The target, a DUF1667 domain-containing protein from Bacillota, has the sequence: MRELTCIRCPMGCVMSIEEKDGQFIVTGNTCPRGREYAVSEMTNPVRTFSVAVRVKGGDRGAVAVRVDGAVNKKYILPVADFARHMTLTAPVKEGQIIAENVLGSGANLIATAAVNGVER

The starting binder is a nanobody with the sequence: DVQLVESGGGLVQPGGSLRLSCAASGRTSSIRVTGWFRQAPGKAREFVVAINRYGASIDAVSLEGRFTISRDNAKNTVYLQINSLRPEDTAVYYCASSRSGFGPGLYEPDFYDYWGQGTLVTVSS

Predicted starting complex, target first:
């Protein structure tokens, strides 16, 4: 038996979920979306996250980048490690795509802020 | 259906710099990643650096940032700037491209679908 707090509405229901005979038994949810969330967390846990990426030639040496959608949590550490080896060249625009479908995760990696170039 | 032609190789002295070019033609819209490999005599091809279509790059850690990749989309050309050249940089440099975006196999030759014929860089005193 596992406990989860629903994030699908402001109620924040504390739910219990248990797998029995190949089915999920969910209690404590106030609405059907709470059950959907609990089952999803047990079968396909997804997360959003951000990491820093190096920037060359900019007014800053790094920028935070994020996935543009939720990805299976198994991708968090591999993508973070992959991003540690990347370099961007200024200028960088807010929302700029850095890598598409990063590591096959289903999400793009995008810049969260602008980095201006350093003029000569 | 994609052709890659390297140029810019030659003889340079240690400490010098060189810029290699990789011109792409054909179905260039299919290219997601372009990379550089090198092959010294008697050795396997070695990953140097790659750049994706968005300008993000990844280089080999062992090369200590001496190799800088860039692209000119208007010319369908990718450049490799090599600085502080050393005799151990002597190799044939190959341009390669892939229809796949950055992925786990990026460091391996099998990731790349198209290859150029290579351009020789010789570093001698």
């Amino acid at each position: 038996m596992r406990e989860l707090t629903c994030i699908r509405c402001p109620m924040g229901c504390v739910m219990s979920i248990e797998e029995k005979d190949g089915q999920f038994i969910v209690t404590g949810n106030t609405c059907p979306r709470g059950r959907e969330y609990a089952v999803s967390e047990m079968t396909n846990p997804v997360r959003t996250f951000s990491v820093a990426v190096r920037v060359k030639g900019g007014d800053r040496g790094a920028v935070a980048v994020r996935v543009d959608g939720a990805v299976n949590k198994k991708y968090i550490l591999p993508v973070a490690d992959f991003a540690r080896h990347m370099t961007l060249t200024a200028p960088v625009k807010e929302g700029q795509i850095i890598a598409e479908n990063v590591l096959g995760s289903g999400a793009n990696l995008i810049a969260t802020a602008a980095v201006n170039g350093v003029e000569r | 259906d994609v052709q890659l032609v390297e140029s810019g190789g030659g003889l340079v002295q240690p400490g010098g710099s060189l810029r290699l070019s990789c011109a792409a033609s054909g179905r260039t819209s299919s290219i997601r990643v372009t990379g550089w490999f090198r092959q010294a005599p008697g050795k396997a091809r070695e990953f140097v650096v790659a750049i994706n279509r968005y300008g993000a790059s990844i280089d080999a850690v062992s090369l200590e940032g001496r190799f800088t990749i860039s692209r000119d989309n208007a010319k369908n050309t990718v450049y490799l700037q090599i600085n502080s050249l050393r005799p151990e940089d002597t190799a044939v440099y190959y341009c390669a491209s892939s229809r796949s975006g950055f992925g786990p196999g990026l460091y391996e030759p099998d990731f790349y679908d198209y290859w150029g014929q290579g351009t020789l860089v010789t570093v001698s005193s």

The site spans a target helix bearing Phe82 and His85, a strand from Met86 to Thr89, and a loop from Gln96 to Gly104. Initially, the nanobody's CDR2 meets all three, CDR3 rests on target Phe82, Met86 and Leu103, and Arg32 of CDR1 pairs with target Glu100. Numbering is sequential along each chain and follows no antibody scheme. All structures and binding outcomes are predictions, with no measurements behind them. Each variant mutates the parent sequence, meaning the best binder so far.

The first variant combines Ser100Glu and Leu106Ile in CDR3, where Ser100 has no stable contact and Leu106 lies against target Phe82. Predicted binding is stronger, and this becomes the parent sequence. Ile106 still meets Phe82, binder Glu100 finds no steady partner, and binder Ser57 loses a hydrogen bond to the target Thr87 backbone. These contacts do not explain the gain.

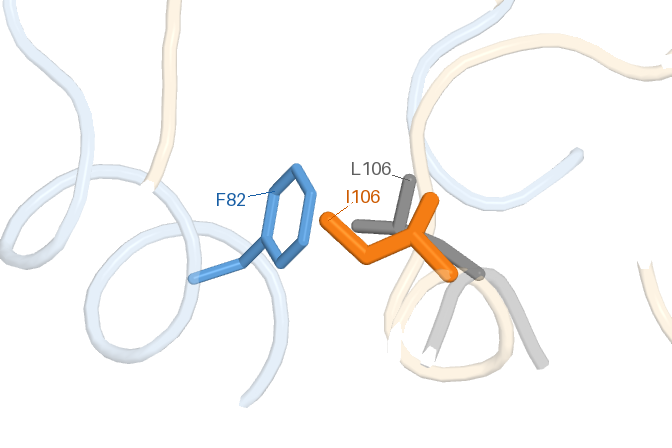
Leu106Ile beside target Phe82, with the old side chain gray, the new one orange and the target blue. Dashes in these pictures mark polar contacts in a single prediction; a bond that most other predictions lack is treated as absent in the text.

Tyr54Phe and Ser57Pro alter CDR2. Tyr54 rests on target Ile97, Ile98 and Glu100 and hydrogen-bonds to that glutamate, while Ser57 pairs backbones with target Thr87. The mutations are predicted to diminish binding greatly, and no reliable pose emerges. Phenylalanine lacks the hydroxyl and proline the backbone NH, so either could remove a needed hydrogen bond.

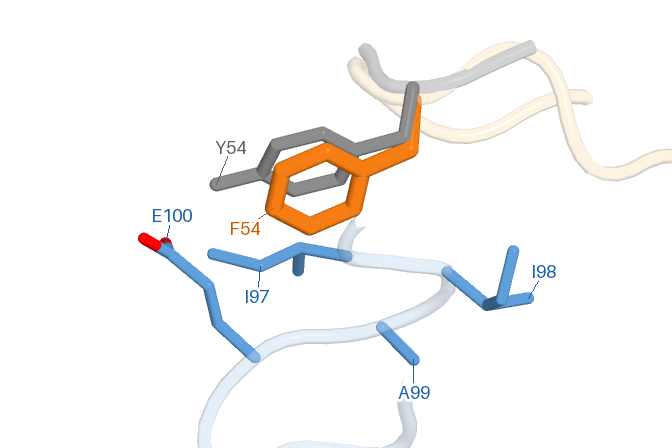
Tyr54Phe overlaid on the parent's pose, with target Ile97, Ile98, Ala99 and Glu100.

The next variant carries Asn52His, Arg53Thr and Phe102Met. In the parent, Asn52 bonds to the target Ile98 backbone, Arg53 forms a salt bridge with target Glu100, and Phe102 contacts target Phe82 and Met86. Predicted binding is far weaker. The binder cannot be placed with confidence, perhaps because histidine fits poorly where a small amide sat, though all three mutations may contribute.

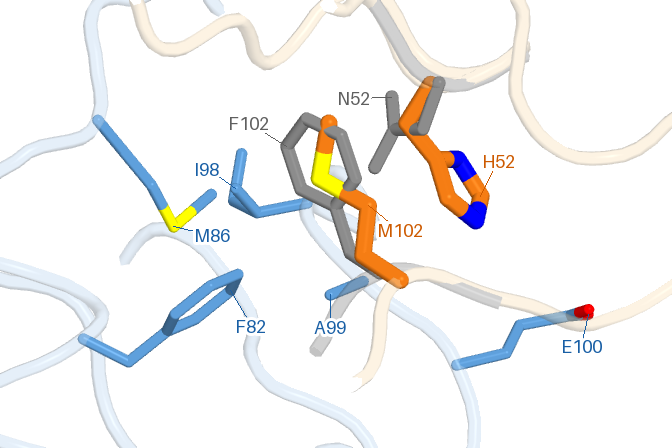
Phe102Met and Asn52His overlaid on the parent's pose, near target Phe82, Met86 and Ile98.

Ile106Met and Tyr107Gln replace CDR3 residues that respectively lean on target Phe82 and graze target His85. Together they weaken predicted binding. Met106 keeps the Phe82 contact, while Gln107 has no lasting one. Flexible side chains may support this edge of the interface less well than branched or aromatic ones.

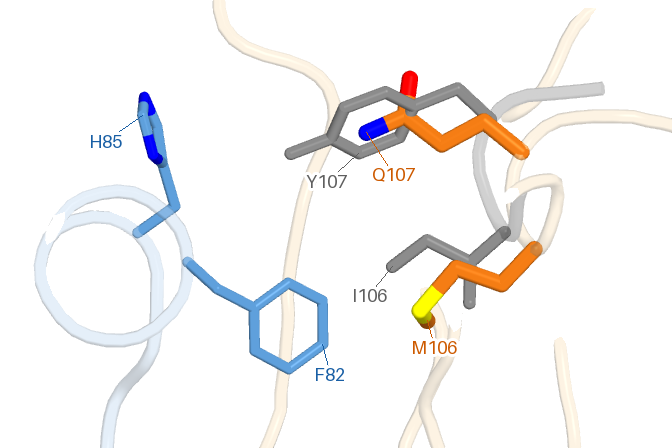
Ile106Met and Tyr107Gln with target Phe82 and His85.

Phe102Thr and Pro104Trp move an aromatic ring along CDR3, where Phe102 covers target Phe82 and Met86 and Pro104 meets target Leu103. Binding is predicted to be weaker. Trp104 reaches target Pro78, Phe82 and Leu103, while Thr102 shifts to target Asn101. The added tryptophan surface probably does not replace the packing of Phe102.

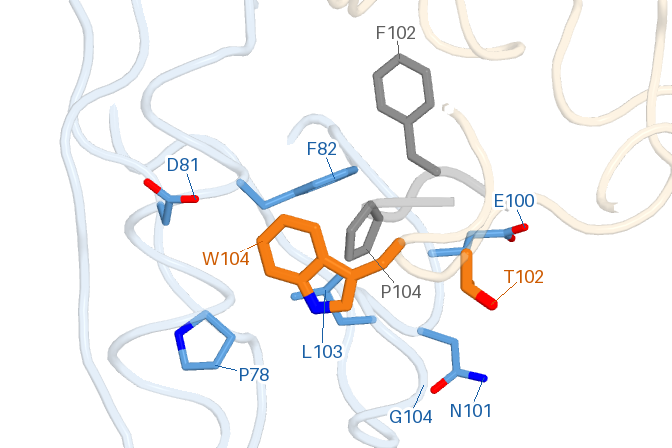
Phe102Thr and Pro104Trp among target residues including Pro78, Phe82, Asn101 and Leu103.

Another variant combines Ile58His, Gly103Leu and Pro104Arg. Ile58 sits against target Phe82, His85 and Met86, Gly103 brushes target Phe82 and Leu103, and Pro104 rests on that leucine. The set is predicted to boost binding and is carried forward in the parent sequence.

His58 lies against Phe82 and hydrogen-bonds to its backbone. Nearby, binder Ser57 regains its bond to target Thr87, binder Asp59 pairs backbones with target His85, and framework Val61 contacts His85. Arg104 keeps the leucine contact, while binder Leu103 only skims the target loop. Histidine, which can donate a side-chain hydrogen bond where isoleucine cannot, may seat CDR2 better, although its effect is not isolated.

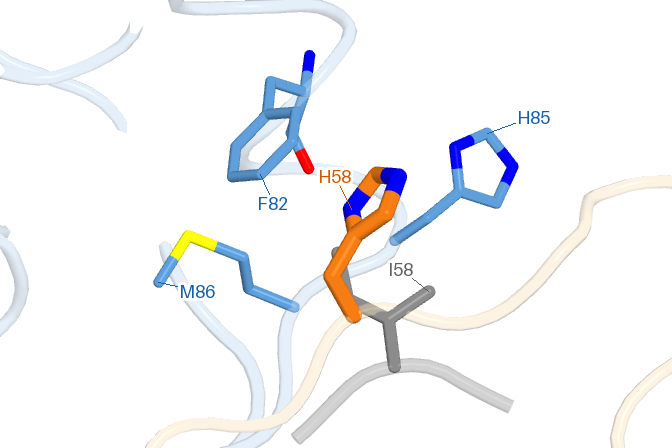
Ile58His with target Phe82, His85 and Met86.

Asn52Thr and Tyr54Val change the residue bonded to the target Ile98 backbone and the ring spanning target Ile97, Ile98 and Glu100. Predicted binding falls sharply, with no dependable pose. These short, branched side chains probably cannot reach the same partners.

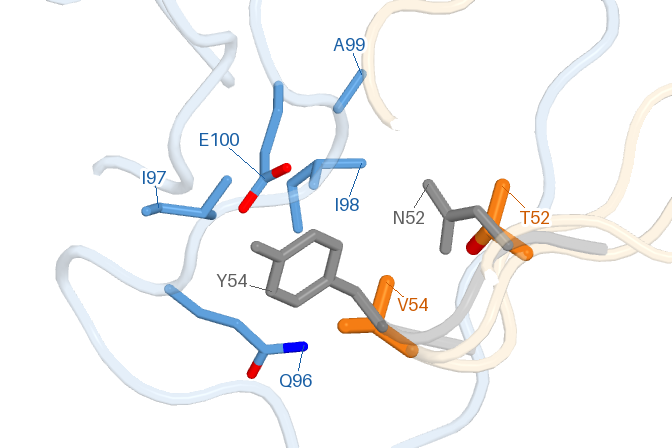
Tyr54Val and Asn52Thr beside target Gln96 through Glu100.

Tyr54Ile and His58Met replace that same ring and the histidine bonded to target Phe82. The pair is predicted to bind much more weakly, and its placement is uncertain. Both new side chains are nonpolar, suggesting that hydrophobic bulk does not substitute for rings that also hydrogen-bond.

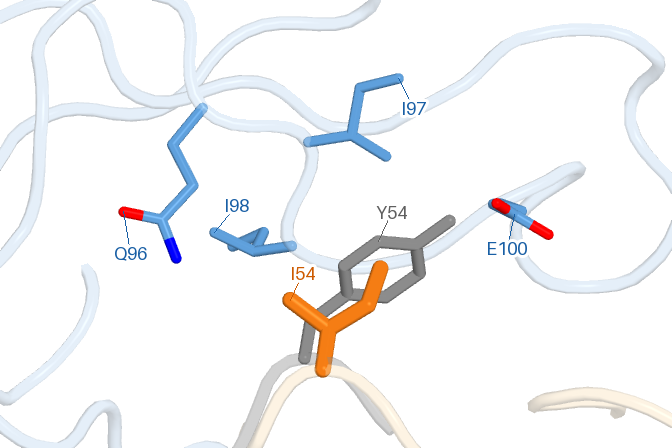
Tyr54Ile with target Gln96, Ile97, Ile98 and Glu100.

Ala56Met, Ser57Val and Arg104Met come next. Ala56 lightly contacts target Met86, Thr87, Leu88 and Ile98, Ser57 bonds to Thr87, and Arg104 lies on target Leu103. Predicted binding is far weaker, and the complex has no convincing arrangement. Methionine may crowd the space at position 56, and valine lacks serine's hydroxyl.

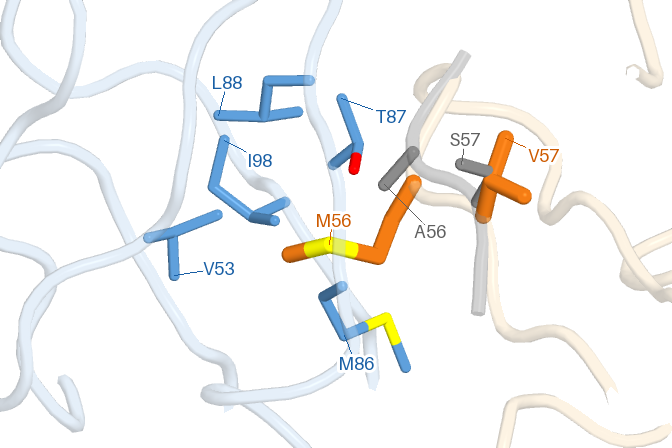
Ala56Met and Ser57Val with target Val53, Met86, Thr87, Leu88 and Ile98.

Asn52Ile, Arg53Ser and Asp59Asn alter CDR2 residues linked respectively to the target's Ile98 backbone, Glu100 side chain and His85 backbone. They are predicted to diminish binding severely. No trustworthy pose results. Loss of the Asn52 amide is a plausible cause, but the two charge changes may also matter.

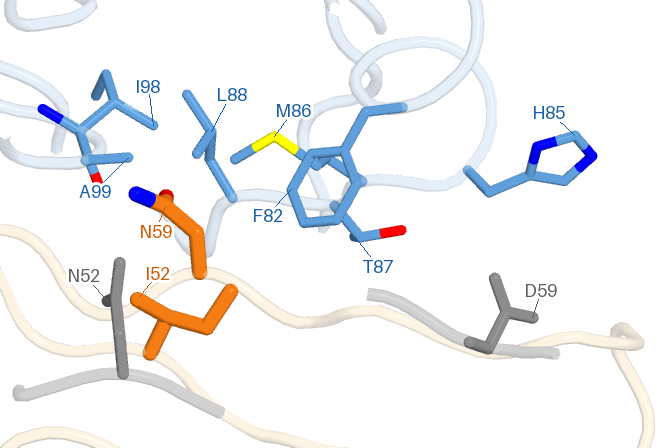
Asp59Asn and Asn52Ile overlaid on the parent's pose, near target His85, Thr87 and Ile98.

His58Asn and Asp59Glu affect neighbors that bond to the backbones of target Phe82 and His85. Predicted binding is much weaker. Yet both hydrogen bonds persist, and Asn58 lies against Phe82 and His85. The contacts leave the loss unexplained, so keeping these bonds appears insufficient.

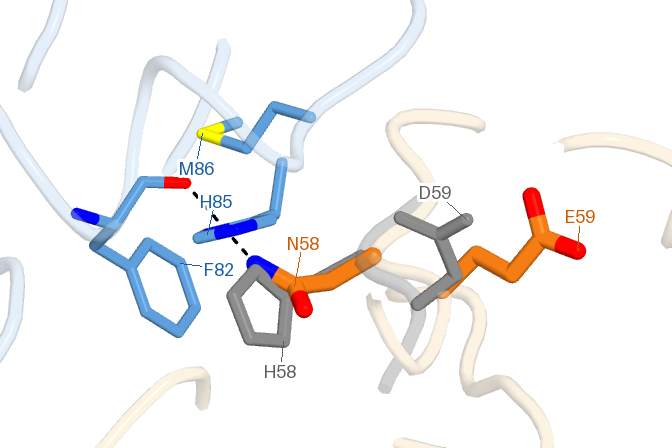
His58Asn and Asp59Glu with target Phe82, His85 and Met86.

A further variant carries Arg53His, Gly55Asn and Arg104Gln. Arg53 pairs with target Glu100, Gly55 skirts target Thr87 to Thr89, and Arg104 contacts target Leu103. Predicted binding is essentially unchanged, and the parent sequence stays. The salt bridge disappears, Asn55 and Gln104 make only glancing contact, and binder Ala56 now presses on target Ile98. The bridge thus seems dispensable, unless the new packing offsets its loss.

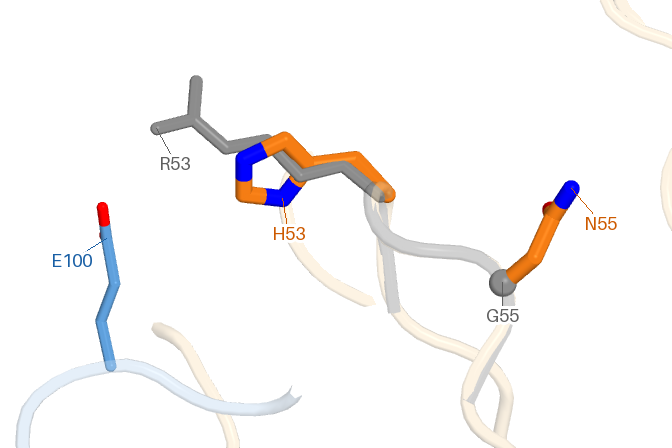
Gly55Asn and Arg53His with target Glu100.

Ser57Arg, Asp59Pro and Tyr107Leu replace two residues paired with the target backbone, at Thr87 and His85, and one that grazes target Phe82. The variant is predicted to bind far more weakly and has no well-defined pose. Proline cannot donate a backbone hydrogen bond and arginine is much larger than serine, so either might disrupt the pairing.

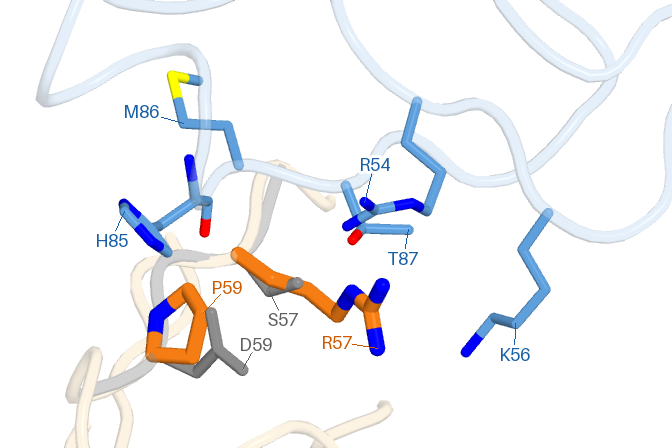
Ser57Arg and Asp59Pro overlaid on the parent's pose, with target Arg54, Lys56, His85, Met86 and Thr87.

Tyr54Leu, His58Asp and Leu103Phe change the binder residues that respectively bond to target Glu100, bond to target Phe82 and skim the loop around target Leu103. A large drop in predicted binding follows, leaving the pose unresolved. Leucine lacks tyrosine's ring and hydroxyl, and aspartate is probably a poor partner for a backbone carbonyl.

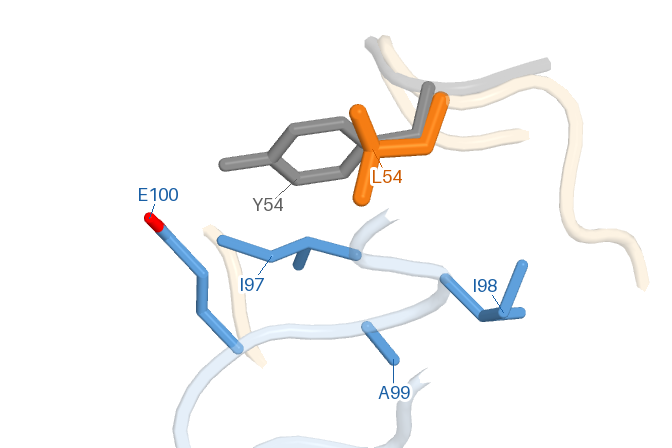
Tyr54Leu overlaid on the parent's pose, beside target Ile97 through Glu100.

Thr28Ile, His58Ile and Leu103Ser alter a CDR1 residue with no stable contact, the histidine bonded to target Phe82, and the binder leucine skimming the target loop. Predicted binding is far weaker. Ile28 makes no steady contact and Ser103 only slight ones. Ile58 resumes its original packing without the hydrogen bond, while the Arg53 salt bridge and the contacts of Asp59 and Val61 with target His85 vanish. This supports a role for His58 in seating CDR2, without proving it.

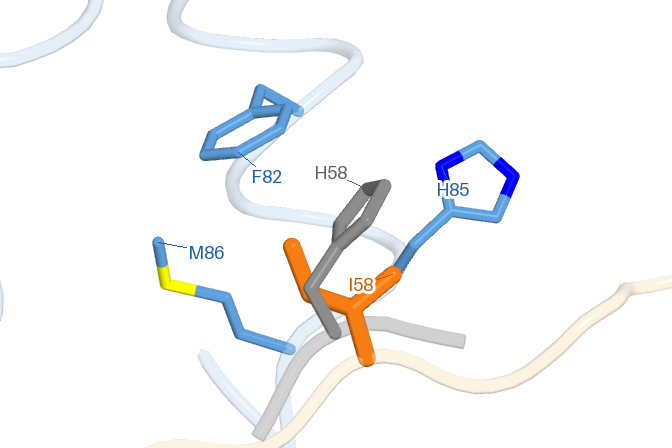
His58Ile with target Phe82, His85 and Met86.

The best design overall carries Ile58His, Ser100Glu, Gly103Leu, Pro104Arg and Leu106Ile: DVQLVESGGGLVQPGGSLRLSCAASGRTSSIRVTGWFRQAPGKAREFVVAINRYGASHDAVSLEGRFTISRDNAKNTVYLQINSLRPEDTAVYYCASSREGFLRGIYEPDFYDYWGQGTLVTVSS

Its predicted binding is far stronger than that of the starting nanobody, and its interface is modelled with moderate confidence.

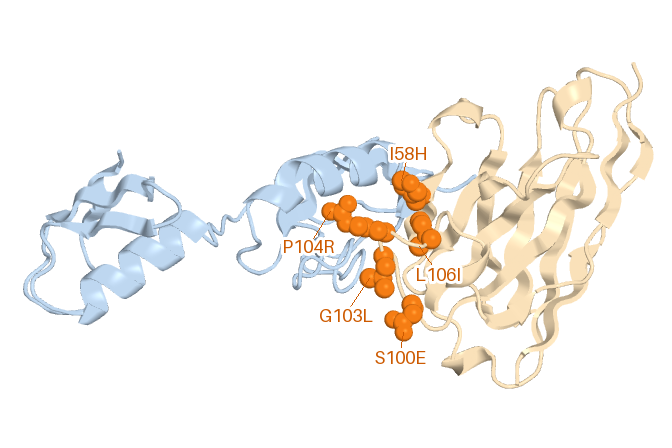
The final complex, with the target pale blue, the binder pale orange and side chains that differ from the start as orange spheres.

The predictions favor a binder whose CDR2 hydrogen-bonds to the target backbone: Asn52 to target Ile98, a small Ser57 to Thr87, His58 to Phe82, and Asp59 to His85. They also favor tyrosine at binder position 54, offering a ring for target Ile97 and Ile98 and a hydroxyl for target Glu100. In CDR3, aromatic Phe102, branched Ile106 and long Arg104 cover the hydrophobic patch of target Phe82, Met86 and Leu103, and Phe102 also pairs backbones with that leucine. Binder positions 53, 55 and 104 appear to tolerate some polar replacements.

The predictions disfavor replacing Asn52, Tyr54 or Phe102, placing proline or bulk within positions 56 to 59, and even the conservative pair His58Asn and Asp59Glu. Because every variant carries several mutations, these preferences for single positions remain inferences.